Student: A phenylalanine sits in a loop at the binding site of our target, a Zn-ribbon domain-containing OB-fold protein from Bacillaceae.

The target's sequence is MAVDSQISRPIPDIEKNKLYGPYFQGLQNNKLLVQQCNKCEHVQWPARDFCNRCHDSKLGWKEIQQSGNVYTYSVMYRAFHPWYKDRLPYAVVAVELEEGIRMLGSYFGSDVESLECGMRMKASFDKVNEDVTVLTWIKDETK

The starting minibinder, our first template, is GESFEELARKLYGFDADAAADADDDDDDDDDDDDASLFLSQMKAIYENMLRNNPPSDPEEIAEQVLVFFQLDFQFFFPRKQ

Co-folded model of the target and the binder:
């Protein structure tokens, strides 16, 4: 089956988002990477040039868990790009993965009305092309 | 408190309110609207995140929303600070 893509999904420009290089590389390897300060070990997302807690500039990257709980969500009924027209309604979901780490991602399941805060979600690593994978959320149906 | 538009401008220089009229000449009856629609979607998520909870830092929440759209879409918002 060819991937068919009559209309291309909008995707980030990785070259313009160099601060997030390790995050994108993590996604290519099915991992969620966030920054961790080398001095005080504070874990943070989004990325910055300095630690939010101690302001040191020496930041590394840490793998975090890929499942968590819906913190909040918003359902989208209009498409700002043609790629989304056949995927309405969809949701943007913030998932809390670790204390203070909330990551947003799209949810394209057909049942947006079933979303609830507290619901379990896990990462889906959607490969868009050879160089770009994006994060989405899917229900974590662990029994 | 500060609106999402004020926070987006503070953090990234994104001019959400004046995006259409920054260079308006006389032919812009309606700047359409992909920018306006995009802003309203970001704002809806921001407002839901603020509301979910015991008080959260609005600047942190705005940043999380802006970064999502930067990393999942072709919009680039260089951070000012």

Tutor: That is target Phe80. The binder's third helix runs past it and along the target's strands, while the fourth meets a patch around target Trp45. All structures and binding changes here are computed, not measured.

Student: Tell me if glutamine in place of binder Glu63, with methionine for Gln64, compromises binding.

Tutor: Yes, severely, by prediction. Both original residues rest on target Pro46, and Glu63 forms a salt bridge with target Arg48, which neutral glutamine cannot. The variant has no reliable pose, so the cause is uncertain.

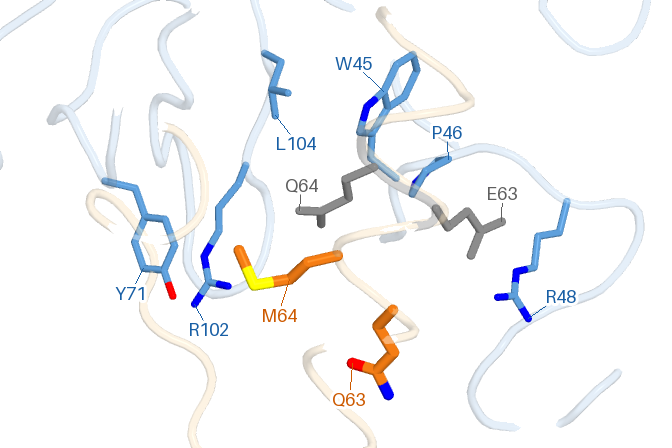
Gln63 and Met64 overlaid on the template's pose near target Pro46 and Arg48, with old side chains gray, new ones orange and target residues blue. Dashes in these pictures mark polar contacts in a single prediction; the text goes by what most predictions agree on, which may be fewer bonds.

Student: Consider aspartate in place of Gln64 and alanine for Leu71. Do they raise, lower or preserve binding?

Tutor: They lower predicted binding, leaving the pose uncertain. Leu71 nestles among target Asn17, Tyr20, Tyr23, Phe24 and Trp45. Alanine would underfill this largely aromatic pocket, but the new charge at 64 could also be responsible.

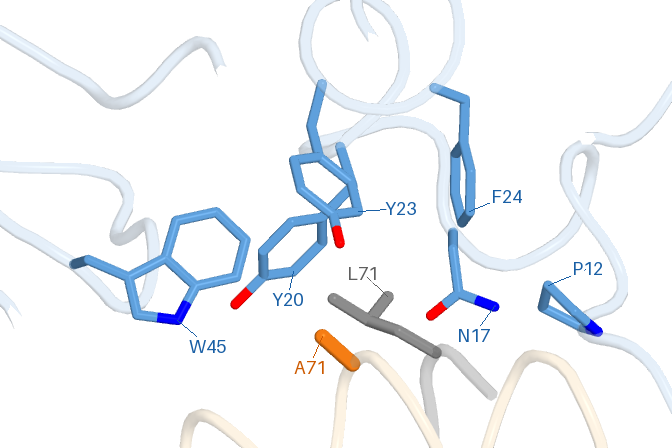
Alanine for Leu71, overlaid on the template's pose by target Tyr20, Tyr23, Phe24 and Trp45.

Student: Tighter or looser with isoleucine in place of Ala44 and alanine for Leu71?

Tutor: Neither, the prediction says. Position 44 only grazes target Ser74 either way. The binder shifts, bringing Ala71 against target Pro10 and Ile11 and gaining salt bridges to target Arg78 and Arg48, which may offset leaving the pocket.

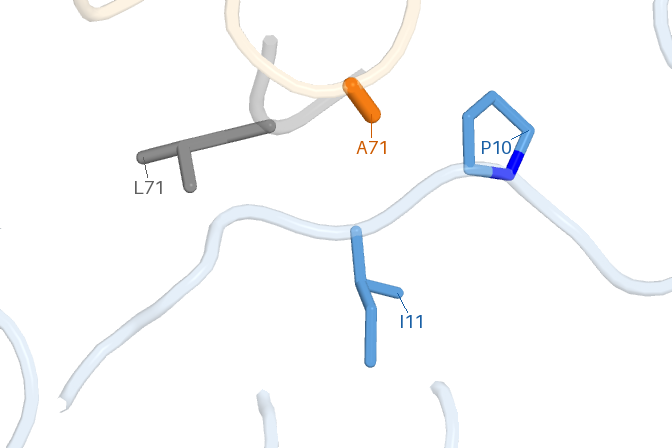
Alanine for Leu71 near target Pro10 and Ile11, with the old binder overlaid on the new pose.

Student: Do tyrosine in place of Phe38, isoleucine for Val67 and leucine for Phe73 push affinity up or down?

Tutor: Neither direction, as modelled. Tyr38 still meets target Phe80, and Ile67 target Tyr20 and Pro46. Leu73 loses target Pro10 but keeps Phe80 and Tyr84, so these conservative replacements do much the same work.

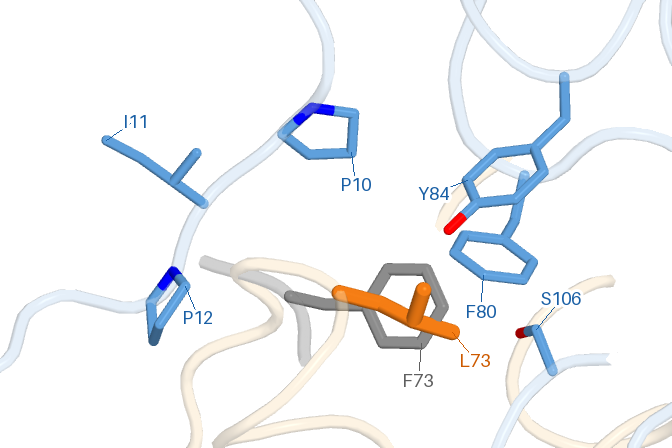
Leucine for Phe73 near target Pro10, Phe80 and Tyr84.

Student: Would methionine in place of Phe75 and leucine for Phe76 bind any differently from the template?

Tutor: Essentially no differently, by prediction. Phe75 skims target Phe80 and Phe76 leans on target Lys16. Neither replacement holds a lasting contact, suggesting these loop rings contribute little.

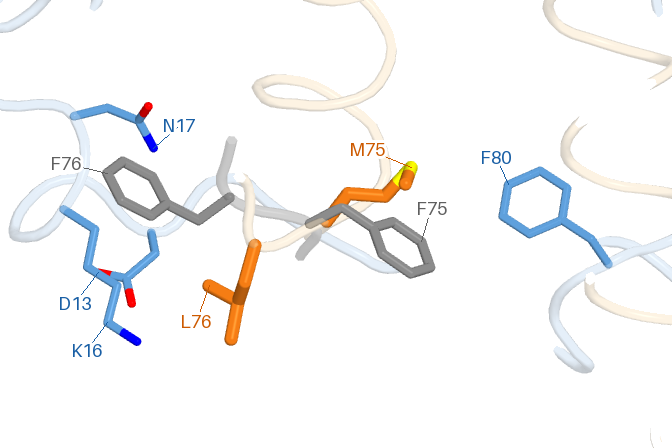
Methionine for Phe75 and leucine for Phe76 near target Lys16 and Phe80.

Student: How's binding affected by arginine in place of Gln74 and tyrosine for Phe76?

Tutor: Hardly at all, in the model. Arg74 still lies against target Pro10 and Ile11, though without the backbone hydrogen bond to Ile11, and Tyr76 keeps a ring on target Lys16.

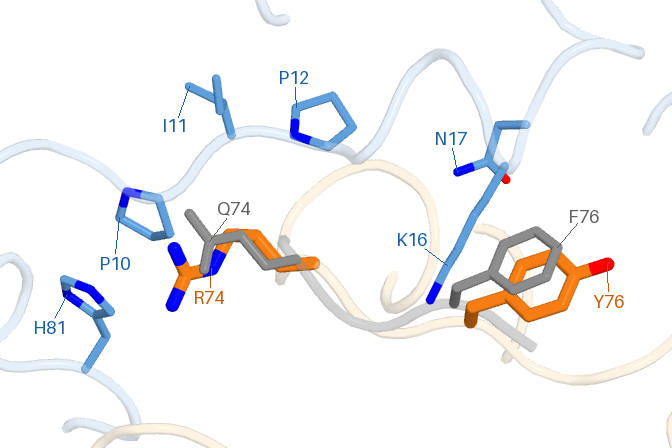
Arginine for Gln74 and tyrosine for Phe76 near target Pro10, Ile11 and Lys16.

Student: Tell me if glycine in place of Asp72, with alanine for Gln74, compromises binding.

Tutor: Yes, the predicted loss is large, and no dependable pose emerges. Asp72 only brushes the target around Pro10. Glycine might fray the fourth helix's end, while alanine offers target Pro10 and Ile11 less surface than glutamine or arginine.

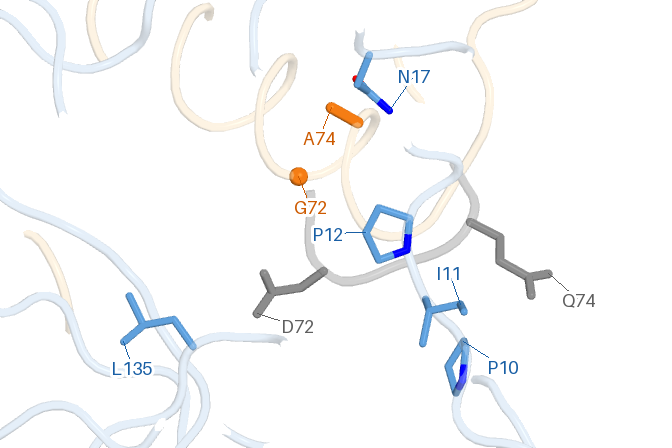
Glycine for Asp72 and alanine for Gln74, overlaid on the template's pose near target Pro10 and Ile11.

Student: Consider glutamine in place of Ile45 and valine for Met49. What happens to binding?

Tutor: It is predicted to fall, with the pose in doubt. Ile45 covers target Ser74, Met76 and Val92, and Met49 reaches target Tyr71, Thr72 and Leu104. A polar amide may suit this greasy surface poorly, and valine has less reach.

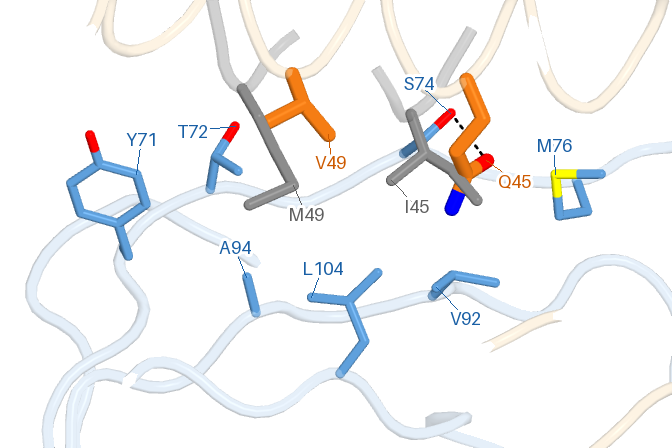
Glutamine for Ile45 and valine for Met49 near target Met76, Val92 and Leu104.

Student: Tighter or looser with tryptophan in place of Leu37, threonine for Met49 and valine for Phe73?

Tutor: Looser, by prediction. Trp37 keeps leucine's contacts with target Arg78 and Phe80, but Thr49 loses target Leu104, and Val73 retains only a glancing touch on target Tyr84. Binder Gln41 also loses its hydrogen bond to Arg78's backbone. Any of these could matter.

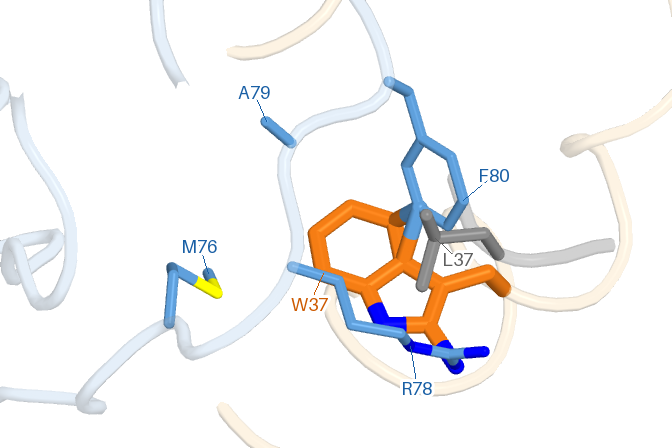
Tryptophan for Leu37 near target Arg78 and Phe80.

Student: I'd welcome your opinion on isoleucine in place of Glu60, histidine for Val65 and arginine for Phe68. Affinity up or down?

Tutor: Sharply down in the prediction, with no trustworthy pose. Glu60 and Val65 scarcely engage the target, whereas Phe68 lies on target Val92, Leu104 and Gly105. Burying a charge there is my suspect, though it isn't tested alone.

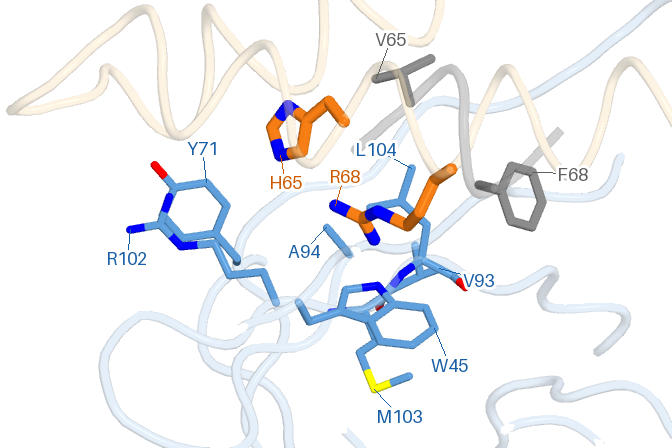
Arginine for Phe68 and histidine for Val65, overlaid on the template's pose near target Leu104.

Student: Would glutamate in place of Met49, serine for Asn52 and glutamate for Gln70 bind any differently?

Tutor: Not appreciably, as computed. Glu49 touches only target Thr72, and Glu70 loses the hydrogen bond to target Asn17. Ser52 hydrogen-bonds to target Tyr71 and Thr72, and binder Ser56 to target Arg102, perhaps compensating.

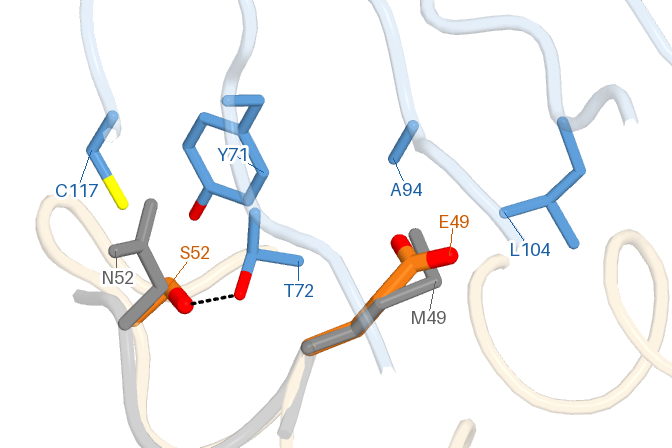
Glutamate for Met49 and serine for Asn52 near target Tyr71 and Thr72.

Student: How's binding affected by methionine in place of Leu37, threonine for Glu63 and isoleucine for Leu71?

Tutor: Predicted binding holds level. Ile71 fills the same aromatic pocket, and Met37 keeps target Arg78 but loses Phe80. Thr63 gives up the salt bridge to target Arg48, which binder Glu60 takes over, so that charge can apparently come from either position.

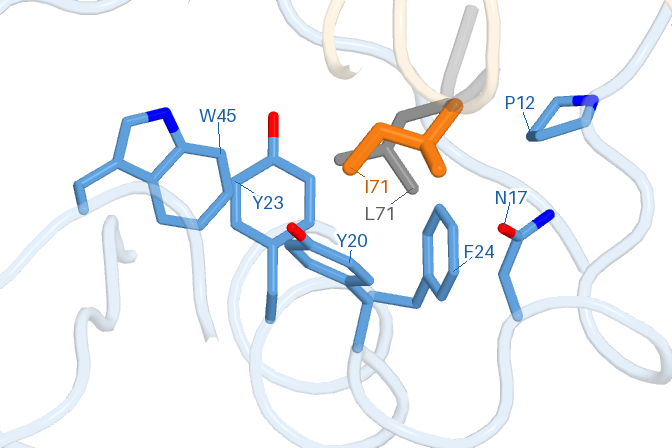
Isoleucine for Leu71 among target Tyr20, Tyr23, Phe24 and Trp45.

Student: Tell me if alanine in place of Phe68, methionine for Leu71 and isoleucine for Phe76 compromise binding.

Tutor: They are predicted to, and the pose becomes unreliable. Methionine stays hydrophobic and Phe76 has already seemed dispensable, so I suspect losing the ring over target Val92 and Leu104.

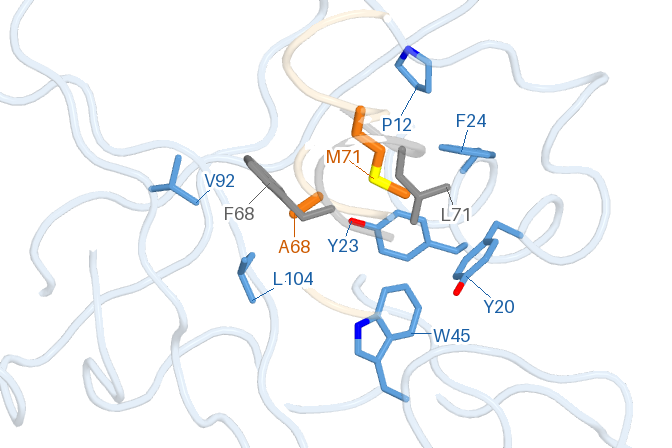
Methionine for Leu71 and alanine for Phe68 near target Trp45, Val92 and Leu104.

Student: Consider glycine in place of Asp34 and methionine for Gln64. Is binding raised, lowered or preserved?

Tutor: Lowered in the model, again without a firm pose. Asp34 merely grazes target Phe80, while Gln64 sits on target Pro46. Both variants with Met64 fare worse, though glycine could also loosen the third helix.

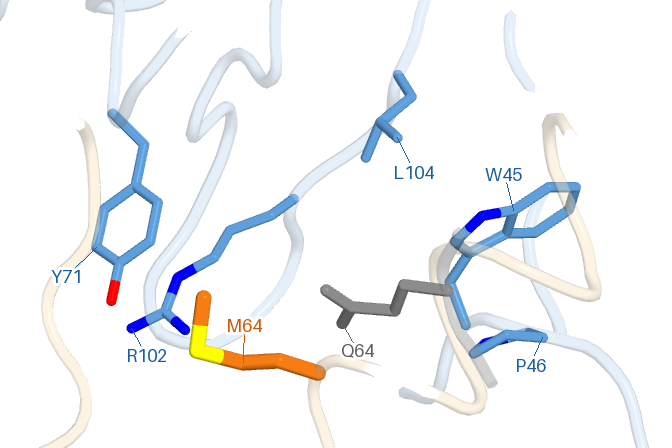
Methionine for Gln64, overlaid on the template's pose near target Trp45 and Pro46.

Student: Tighter or looser with leucine in place of Asp32 and glycine for Leu37?

Tutor: Much tighter, by prediction, and this becomes the template. Position 32 makes no lasting target contact before or after, and Gly37 surrenders leucine's hold on target Arg78 and Phe80, so their own contacts don't explain it. Further along, binder Asn48 gains a hydrogen bond to target Ser74, and Met49 a backbone one to target Thr72. Perhaps the helix settles differently.

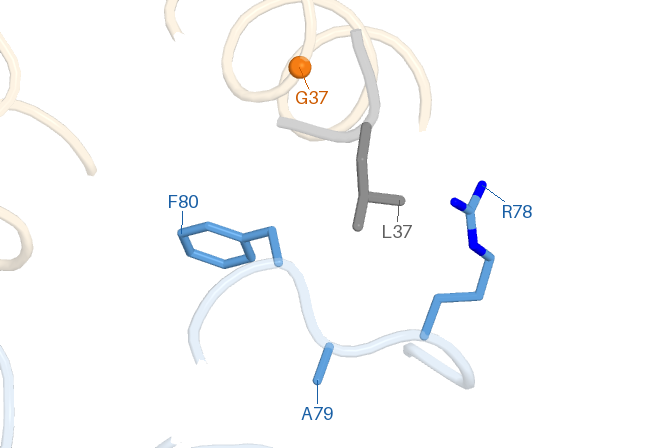
Glycine for Leu37 near target Arg78, Ala79 and Phe80.

Student: Do leucine in place of Met49, tyrosine for Ile61 and tryptophan for Gln64 push affinity up or down?

Tutor: Neither, the prediction suggests. Leu49 loses target Val92 and Val93, while Tyr61 adds target Thr72. Trp64 spreads across target Pro46, Tyr71, Ala94, Arg102 and Leu104, but lacks the hydrogen bond Gln64 makes to Arg102's backbone in this template. Gains and losses may cancel.

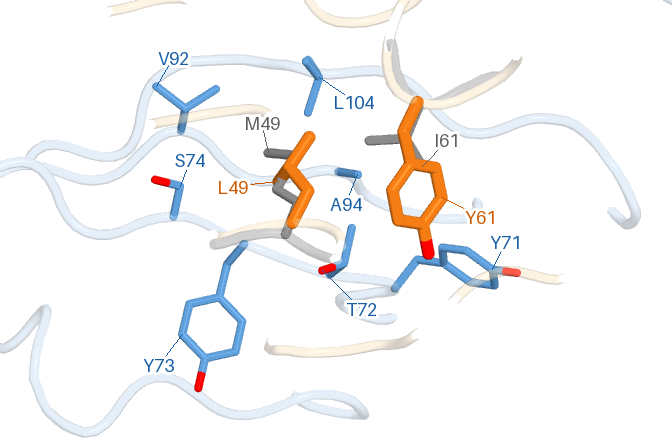
Leucine for Met49 and tyrosine for Ile61 near target Tyr71, Thr72 and Leu104.

Student: Would aspartate in place of Glu63 and serine for Phe68 bind any differently?

Tutor: Yes, more weakly, as modelled. Asp63 loses the salt bridge to target Arg48. Small, polar Ser68 keeps target Leu104 but abandons Val92 and Gly105, probably leaving that surface poorly covered.

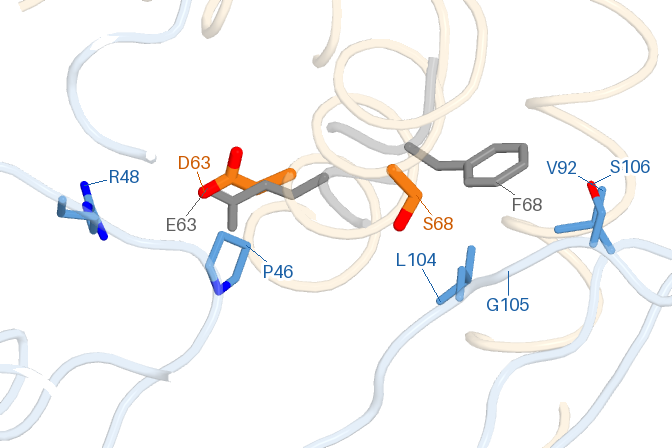
Serine for Phe68 and aspartate for Glu63 near target Arg48, Val92 and Leu104.

Student: How's binding affected by tyrosine in place of Asp33, aspartate for Glu63 and glycine for Phe73?

Tutor: Positively, by prediction, making this the template. Tyr33 meets target Phe80, which Asp33 doesn't, while Gly73 relinquishes Phe80 and Tyr84. Binder Phe38 gains target His81. The new ring may take over from the old, though no replacement is isolated. Asp63 keeps the salt bridge here, which points toward Ser68 in the previous variant's loss.

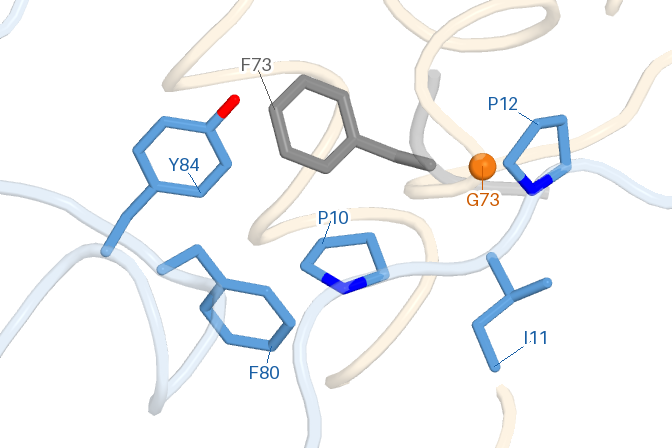
Glycine for Phe73 near target Pro10, Phe80 and Tyr84.

Student: Tell me if tyrosine in place of Phe68, with alanine for Gln70, compromises binding.

Tutor: No, predicted binding is intact. Tyr68 preserves the ring's contacts and adds hydrogen bonds to target Tyr84 and Ser106, without net benefit. Position 70 only brushes target Pro12 and Asn17 either way.

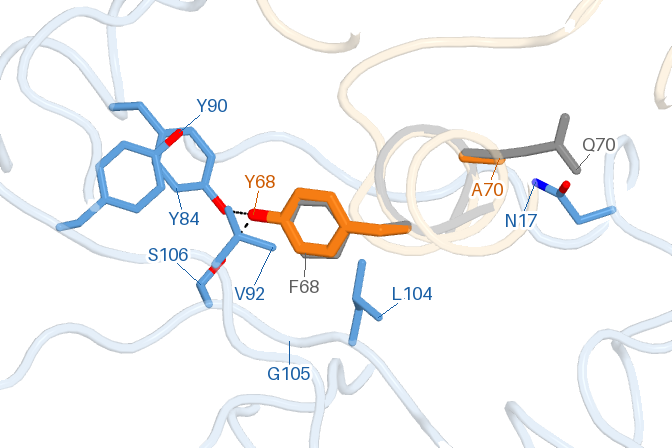
Tyrosine for Phe68 and alanine for Gln70 near target Asn17, Tyr84 and Ser106.

Student: Which design comes out best?

Tutor: The current template, carrying Leu32, Tyr33, Gly37, Asp63 and Gly73. Its interface is confidently modelled, and its predicted binding is far better than at the start.

Its sequence is GESFEELARKLYGFDADAAADADDDDDDDDDLYDASGFLSQMKAIYENMLRNNPPSDPEEIADQVLVFFQLDGQFFFPRKQ

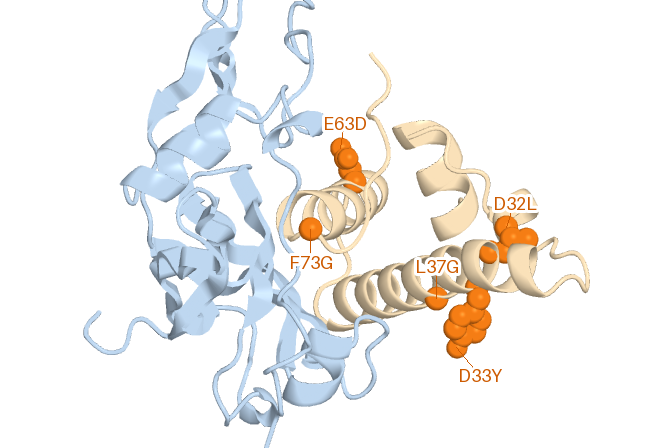
The final complex, with the target pale blue, the binder pale orange and side chains that differ from the start as orange spheres.

Student: So what does this target want from a binder?

Tutor: The predictions favor a hydrophobic center: an aromatic ring at binder position 68 over target Val92 and Leu104, isoleucine at 45, and methionine or leucine at 49, although glutamate passes there alongside other replacements. Leucine or isoleucine at 71 fits the pocket by target Trp45.

Around that center, they favor binder rings at 33 and 38 against target Phe80, an acidic residue within reach of target Arg48, and hydrogen bonds from binder Gln41, Asn48 and Asn52 to the target. Binder positions 37 and 73 need no bulk in the final combination, and 70, 75 and 76 look tolerant.

They disfavor variants with small or charged residues at binder 68, valine or threonine at 49, glutamine at 45, methionine or aspartate at 64, or glycine at 72 with alanine at 74. Every replacement comes with others, so these preferences remain inferences.